# Varying a minibinder against a Hyphomicrobiales calcium-binding protein

The target is a calcium-binding protein from Hyphomicrobiales.

Target sequence: MALPSTGPVLTGVKYFGTNGADTITGTAGGDLIDGQLGNDLINGNGGADKLYGGAGNDRLSGGAGNDLLQGGKGVDALYGGAGNDTFAFSKADFDVSLGAKPQDFVWDFEGAGVAGGDFLRFSGFGADSTLTKVTTDSVVNALAKYNPGLDYYTLKDSNDGASYTIAIKTGGVALSDSFDYHFYDTGALLV

Starting binder sequence: EKFKGMYILPRVTMELDGKKYILKARIEYDENGKVSKIDLYHPKLKDKKIFKKLYKMLKDYLEKQ

Predicted starting complex, target first:
Amino acid sequence: MALPSTGPVLTGVKYFGTNGADTITGTAGGDLIDGQLGNDLINGNGGADKLYGGAGNDRLSGGAGNDLLQGGKGVDALYGGAGNDTFAFSKADFDVSLGAKPQDFVWDFEGAGVAGGDFLRFSGFGADSTLTKVTTDSVVNALAKYNPGLDYYTLKDSNDGASYTIAIKTGGVALSDSFDYHFYDTGALLV
Amino acid sequence: EKFKGMYILPRVTMELDGKKYILKARIEYDENGKVSKIDLYHPKLKDKKIFKKLYKMLKDYLEKQ
Repeated sequence: MALPSTGPVLTGVKYFGTNGADTITGTAGGDLIDGQLGNDLINGNGGADKLYGGAGNDRLSGGAGNDLLQGGKGVDALYGGAGNDTFAFSKADFDVSLGAKPQDFVWDFEGAGVAGGDFLRFSGFGADSTLTKVTTDSVVNALAKYNPGLDYYTLKDSNDGASYTIAIKTGGVALSDSFDYHFYDTGALLV
Repeated sequence: EKFKGMYILPRVTMELDGKKYILKARIEYDENGKVSKIDLYHPKLKDKKIFKKLYKMLKDYLEKQ
């Protein structure tokens, strides 16, 4: 059967960056984009996208649709955009040398405190891990006033007691362990 | 500046002489965003003349982009 096309048709495209800084923009359909190494700028545009920053300090924008954003190693800036987005974090990607400095930034978490909306997925953390808003540090409180709706959270891993910081902008609504995040004791592959 | 120094792994569908071919490709781009290498793979195609035609079709298409 002949197709009405006059040239090559490319489908199922997976995008792979270089070891340097890349700018990668997806299509209006669902894309898989892996920035690899380097400080990358990744925009999924429309569709249900899977965006992986890789190593380096990456900026990921999901755009429209229900997107999966995984910054990877380094300090990443994550923007879900419109739709119900998942921000994924793996224990293996966290850097203990950062101490209390944020591991990553989620700049537009939507739907905090209610069913639906965006979701935070933590893989490789013990089932009794906690995510606790930092409220007693005068420096953190001052920084939050400069960036309304940006809060700092201590993530404490129940498996080894390690603590990490994540910055999340919710617009001033507290995250709920019933709706907004979950810890998975094993690292699930995100494909 | 799309794909500058990057590569993509598409599934490529092409039609030649009324027959449809589905292939896999690795397409590399140089630092100016131009296609610099095309690896084309088909698991069963043995006809070197047809394969060469399909490669040229893809190359010409990509260079027009």

All structures and binding outcomes here are a computer model's predictions, and none is measured.

## Round 1

What happens when the starting binder, our first baseline, takes M to R at position 6 and I to V at position 27? The pair ranks worse and is dropped.

In the baseline, M6 on the binder's first strand rests against target G17 and I24, while I27 on its second strand only grazes target L10. The model cannot place the variant reliably. A charge beside the nonpolar I24 of the target is a plausible cost, but the two mutations cannot be judged separately.

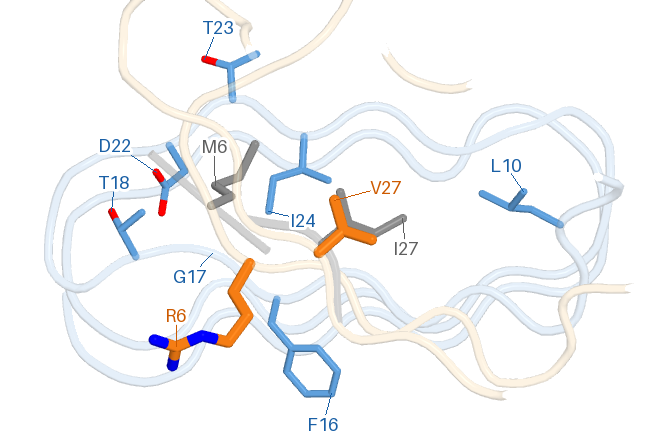
M to R at position 6 and I to V at position 27, overlaid on the earlier pose, with old side chains gray, new ones orange and target residues, including L10, G17 and I24, blue. Dashes in these pictures mark polar contacts in a single prediction; only those that persist from model to model count as bonds in the text.

## Round 2

How does the binder fare with K to E at position 4, M to Y at position 14 and Y to W at position 61? It comes out behind in the prediction.

Binder K4, in a loop, only brushes target T18 and D22. The binder's strand residue M14 and helix residue Y61 both lean on target P8. No dependable arrangement emerges for the variant. Larger rings might crowd that proline, or the new glutamate might repel target D22.

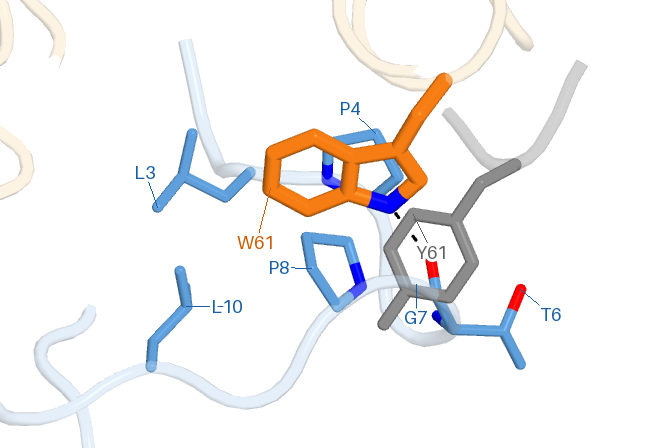
Y to W at position 61, with target residues including G7, P8 and L10.

## Round 3

What about F to Y at position 3, P to E at position 10 and E to V at position 15? The calculation disfavors this set.

Binder F3 has no stable partner here, and binder E15 hardly reaches target S5. The firmest contact at stake is that of binder P10, in the first strand, with target L10. Glutamate would be a poor neighbor for a leucine, although the variant's placement is too uncertain to confirm this as the cause.

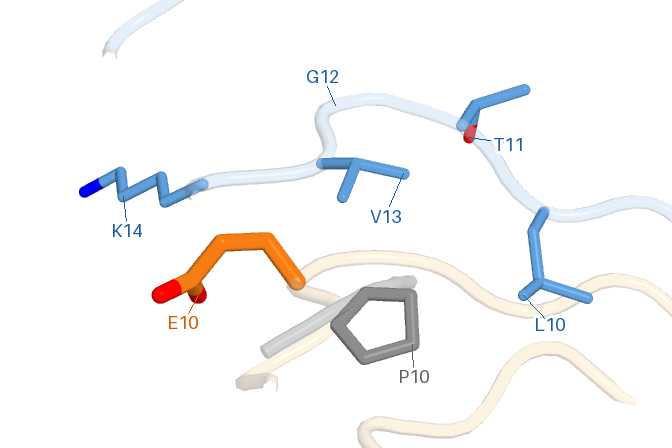
P to E at position 10, overlaid on the earlier pose beside target L10 through K14.

## Round 4

Do P to W at position 10 and V to I at position 12 change the ranking? Yes, predicted binding is reduced.

Both original strand residues sit against target L10. Their replacements are also hydrophobic, yet the model finds no convincing fit. Space around that leucine may be limited, since a nonpolar side chain helps only where its shape can be accommodated.

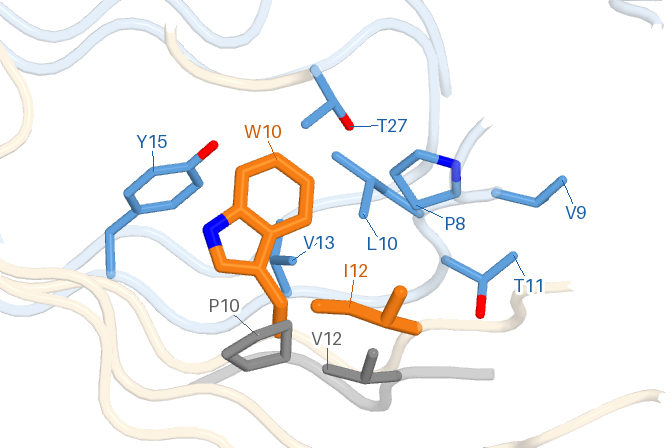
P to W at position 10 and V to I at position 12, with target residues including L10, V13 and Y15.

## Round 5

What does Y to W at position 7 do on its own? It is predicted to be harmful, so the starting design remains the baseline.

Binder Y7 hydrogen-bonds with target F16, backbone to backbone, and also lies against it. Tryptophan offers the same backbone groups, but with it the model no longer settles on a bound position. The likeliest inference is that its broader double ring fits poorly here.

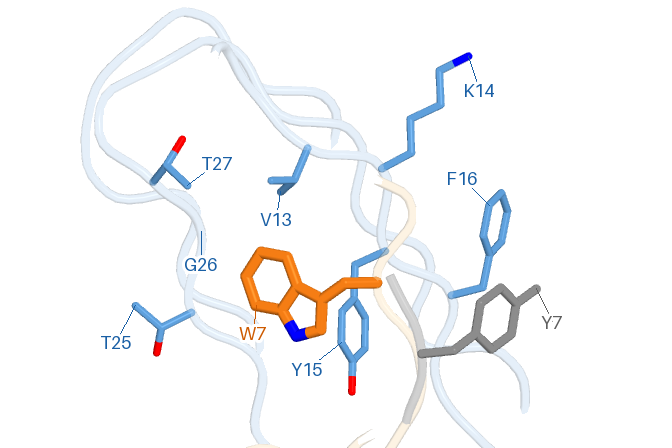
Y to W at position 7, with target residues including K14, Y15 and F16.

## Round 6

Does E to H at position 1 matter? It ranks better, and H1 joins the baseline.

Binder E1, at the loop end of the chain, makes only glancing contact with target T23, and H1 has no lasting contact at all. The contacts therefore do not explain the gain. Removing a negative charge in the general vicinity of target D22 could help, but that is conjecture.

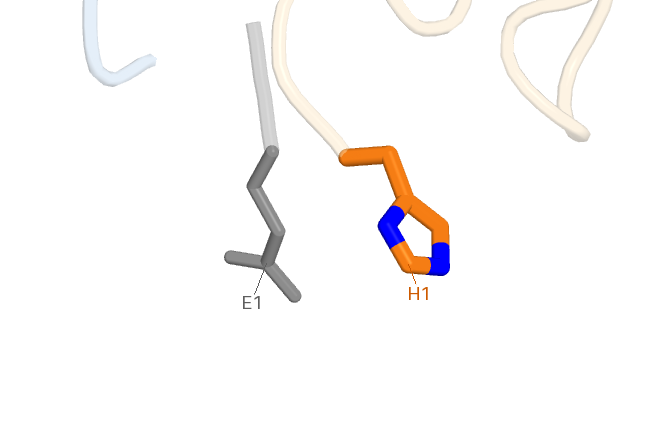
E to H at position 1, with no target residue near enough to draw.

## Round 7

What follows from Y to R at position 7, L to E at position 9 and R to D at position 11? Predicted binding is improved, and all three mutations are carried forward.

Before and after, these binder positions form backbone hydrogen bonds with target F16, K14 and T11 respectively, as neighboring strands do in a sheet. Binder positions 7 and 9 also keep resting against target F16.

With the contacts unchanged, electrostatics is one possible explanation. Acidic residues at binder positions 9 and 11 may suit the positive K14 of the target, though no salt bridge is seen. No single mutation can take the credit.

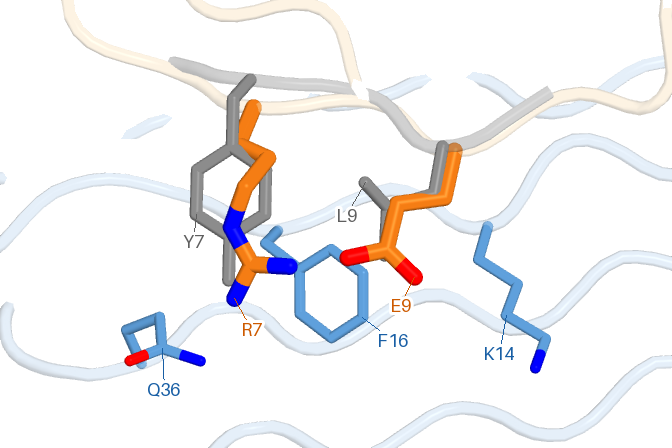
L to E at position 9 and Y to R at position 7, with target K14, F16 and Q36.

## Round 8

How does H to Q at position 1 compare? Predicted binding is essentially unchanged, and the baseline keeps H1.

Neither histidine nor glutamine holds a steady contact with the target in this setting. That is consistent with an exposed chain end, where one polar residue can stand in for another.

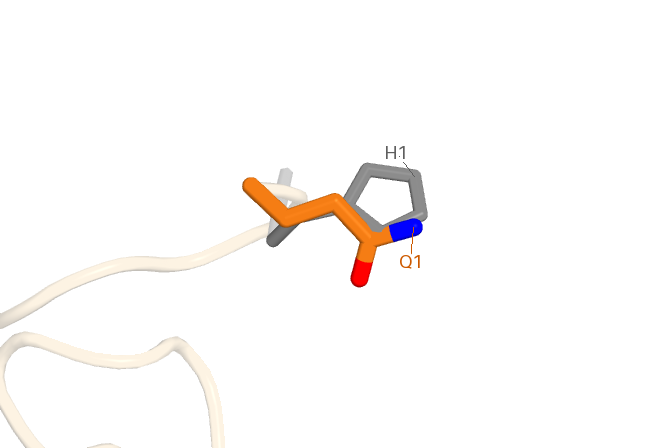
H to Q at position 1, with no target residue within drawing distance.

## Round 9

Where do R to Y at position 7, D to R at position 11 and L to F at position 58 leave the design? It ranks worse, and the baseline stands.

The first two mutations restore starting residues and keep the backbone bonds to target F16 and T11. On the binder's helix, F58 meets target P8 as L58 does, so the contacts offer no clear cause. Undoing part of round 7 may be costly, or the phenyl ring may fit less neatly.

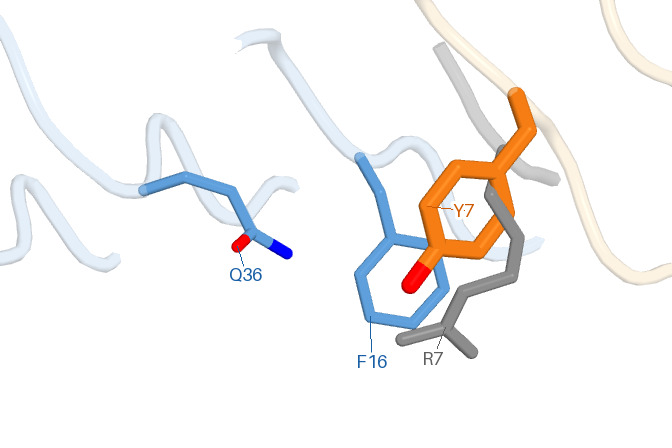
R to Y at position 7, with target F16 and Q36.

## Round 10

What if the binder takes M to Q at position 14, L to Y at position 58 and Y to H at position 61? The variant comes out far behind in the prediction.

In the baseline, these three side chains gather around target P8, forming a largely nonpolar pocket between strand and helix. The variant has no trustworthy bound structure. Each replacement is more polar and differently shaped, so together they probably spoil the pocket, and they may also disturb the binder's own fold.

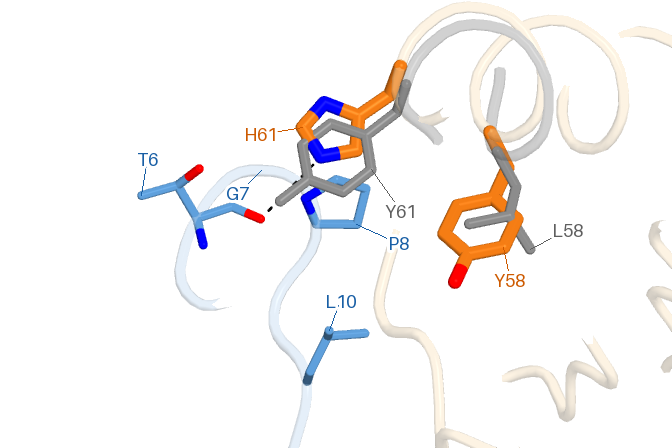
Y to H at position 61 and L to Y at position 58, with target T6, G7, P8 and L10.

## Round 11

How does H to Q at position 1 do alongside F to L at position 3? The pair is favored by the calculation and becomes the new baseline.

Where H1 has no stable partner, binder Q1 now lies against target T25 and hydrogen-bonds to its backbone. Binder F3 touches target Y15 in the outgoing baseline, and L3 keeps that contact. Binder M6 also gains a contact with target D22.

Because Q1 alone changes little in round 8, L3 appears to matter, either by itself or in concert with Q1. The smaller leucine may let the loop settle closer to the target.

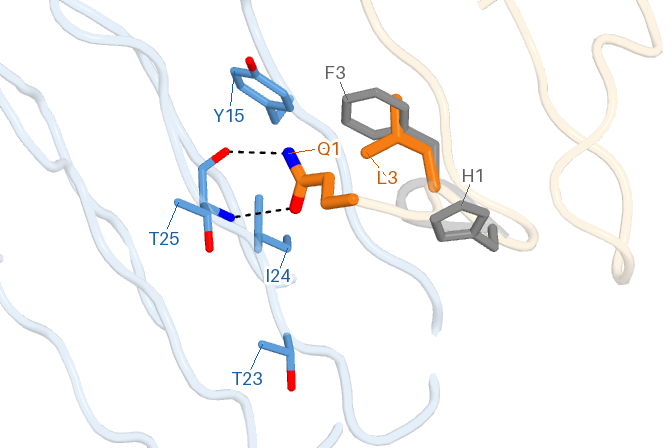
H to Q at position 1 and F to L at position 3, with the old binder overlaid on the new pose near target Y15, T23, I24 and T25.

## Round 12

What is the effect of R to V at position 7, I to W at position 8 and M to Y at position 57? Predicted binding is sharply reduced, and none is kept.

In the baseline, binder R7 pairs with target F16, binder I8 nestles against target V13 and Y15, and M57 on the binder's helix skims target P8. The model is unsure where the variant sits. Tryptophan could be too bulky for the space isoleucine fills, but the other mutations may share the blame.

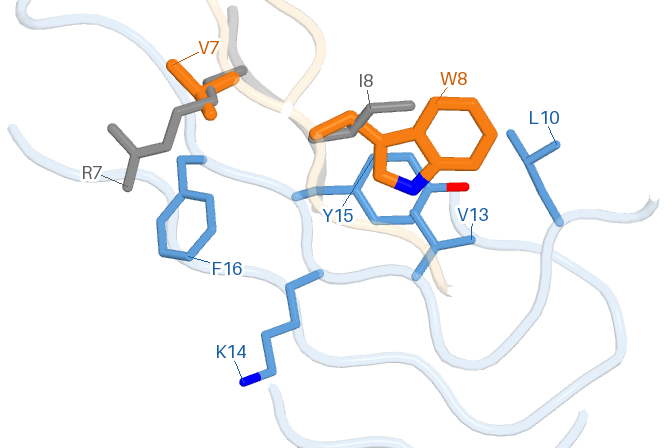
I to W at position 8 and R to V at position 7, overlaid on the earlier pose near target residues including V13, Y15 and F16.

## Round 13

And what does R to V at position 7 do alone? It is disfavored by the calculation, though less heavily than the preceding trio.

Binder V7 retains both the backbone bond and the packing with target F16. Valine generally suits strands, but its short, branched side chain may cover that ring less well than the long, flexible arginine. The milder loss suggests that the mutation at position 8, at 57, or at both adds damage in round 12.

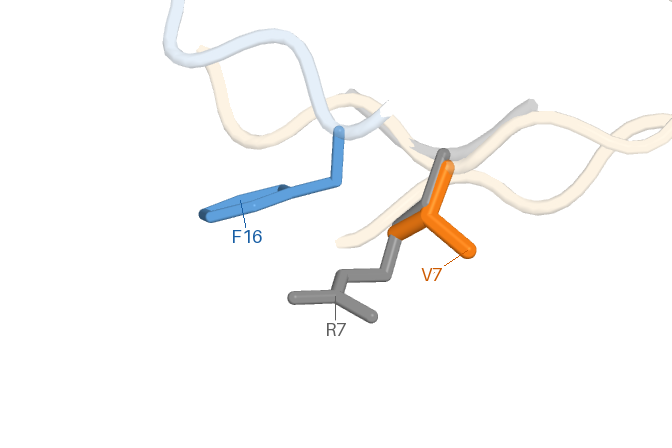
R to V at position 7, beside target F16.

## Round 14

How does the design respond to D to P at position 11? It ranks far worse.

Binder D11 makes a backbone hydrogen bond with target T11. P11 loses that bond and touches target G12 instead. Proline has no amide hydrogen to donate and restricts the backbone's shape, so it probably interrupts the strand pairing. The binder already carries a proline at position 10, but that one serves as a packing contact.

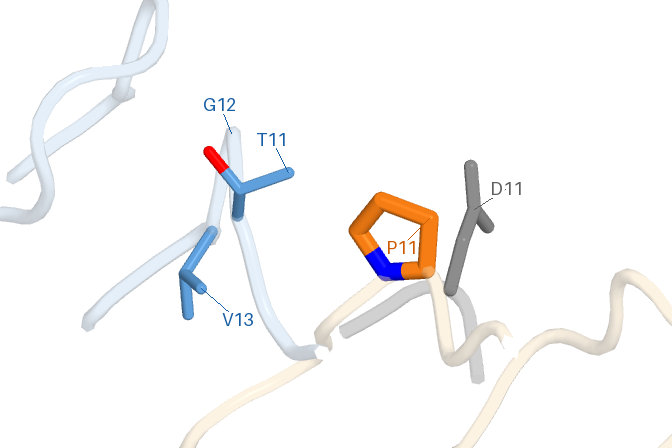
D to P at position 11, with target T11, G12 and V13.

## Round 15

What comes of M to K at position 6? The mutation is predicted to be very harmful.

Binder M6 lies against target G17, D22 and I24. K6 keeps the latter two contacts and forms a salt bridge with target D22, but loses target G17. The ion pair may not repay the cost of drawing a charge out of water and giving up snug packing. Round 1, which includes arginine here, is consistent with that reading.

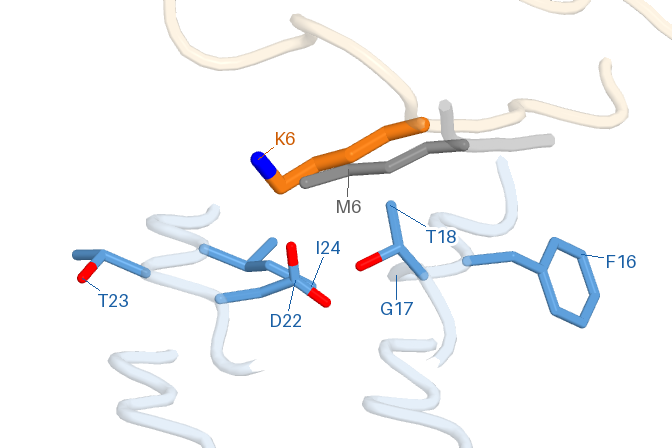
M to K at position 6, with target residues including G17, D22 and I24.

## Round 16

Where does a variant with R to G at position 7, E to R at position 9 and Y to T at position 61 land? It falls far behind the baseline in the prediction.

Binder R7 and E9 pair with target F16 and K14, and binder Y61 covers target P8. With no reliable structure for the variant, several causes remain possible. Glycine removes a side chain and loosens the strand, arginine brings a like charge toward target K14, and threonine offers target P8 much less surface.

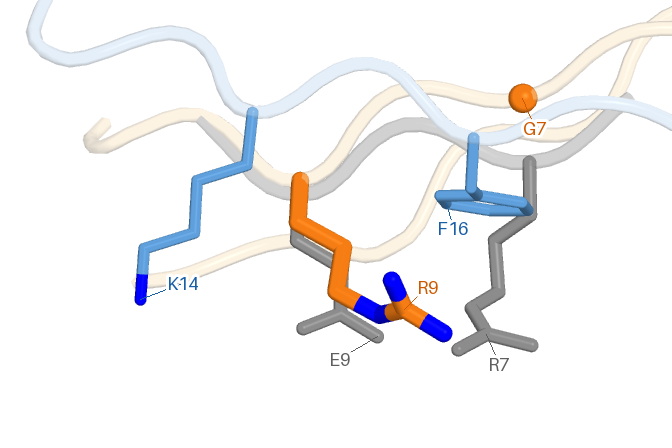
E to R at position 9 and R to G at position 7, with target K14 and F16.

## Round 17

What do Q to F at position 1 and T to L at position 13 bring? The calculation strongly disfavors them, and the baseline is retained.

Binder F1 loses both the hydrogen bond and the packing that Q1 has with target T25. In the binder's strand, L13 preserves the backbone bond to target V9. The lost loop contact is the visible change, but replacing the strand-friendly threonine may also contribute.

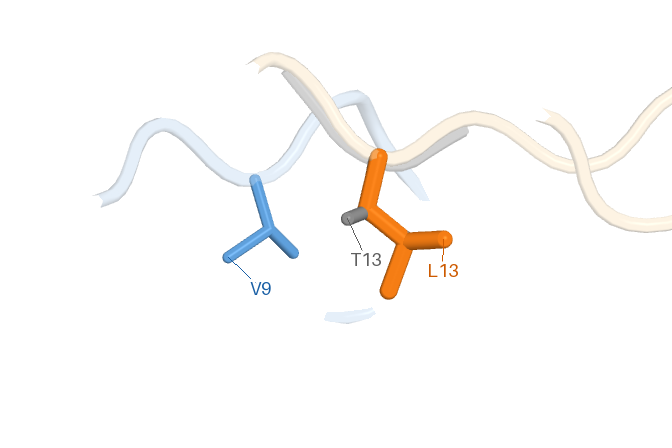
T to L at position 13, beside target V9.

## The best design and what the target wants

The round 11 design is the best overall, with predicted binding far better than the start's and a confidently modelled interface. It differs from the start by carrying Q1, L3, R7, E9 and D11.

Final binder sequence: QKLKGMRIEPDVTMELDGKKYILKARIEYDENGKVSKIDLYHPKLKDKKIFKKLYKMLKDYLEKQ

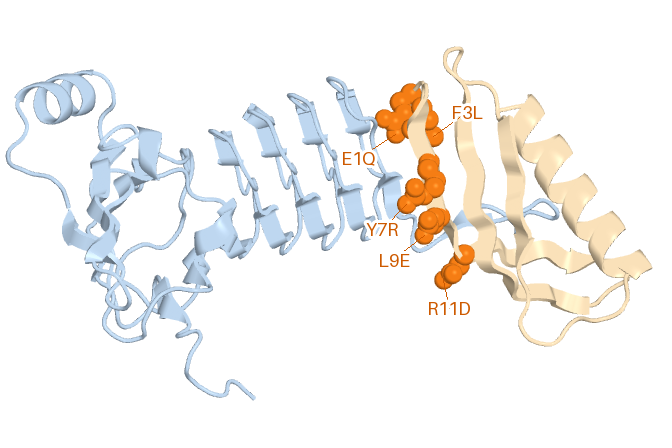
The whole final complex, with the target pale blue, the binder pale orange and side chains that differ from the start as orange spheres.

The predictions favor a binder strand whose positions 7, 9, 11 and 13 pair through the backbone with target F16, K14, T11 and V9. Binder R7, E9 and D11 are favored as a group, and arginine outranks valine at position 7.

Around that strand, the best design keeps nonpolar side chains of moderate size: M6 against target G17 and I24, I8 against target V13 and Y15, and P10 and V12 against target L10. Binder M14, L58 and Y61 enclose target P8. In the binder's loop, Q1 and L3 are favored together, reaching target T25 and Y15.

Single mutations argue against lysine at binder position 6, tryptophan or valine at 7, and proline at 11. Less directly, combined mutations warn against extra bulk at 8, 10 and 12, and against larger or more polar residues around target P8.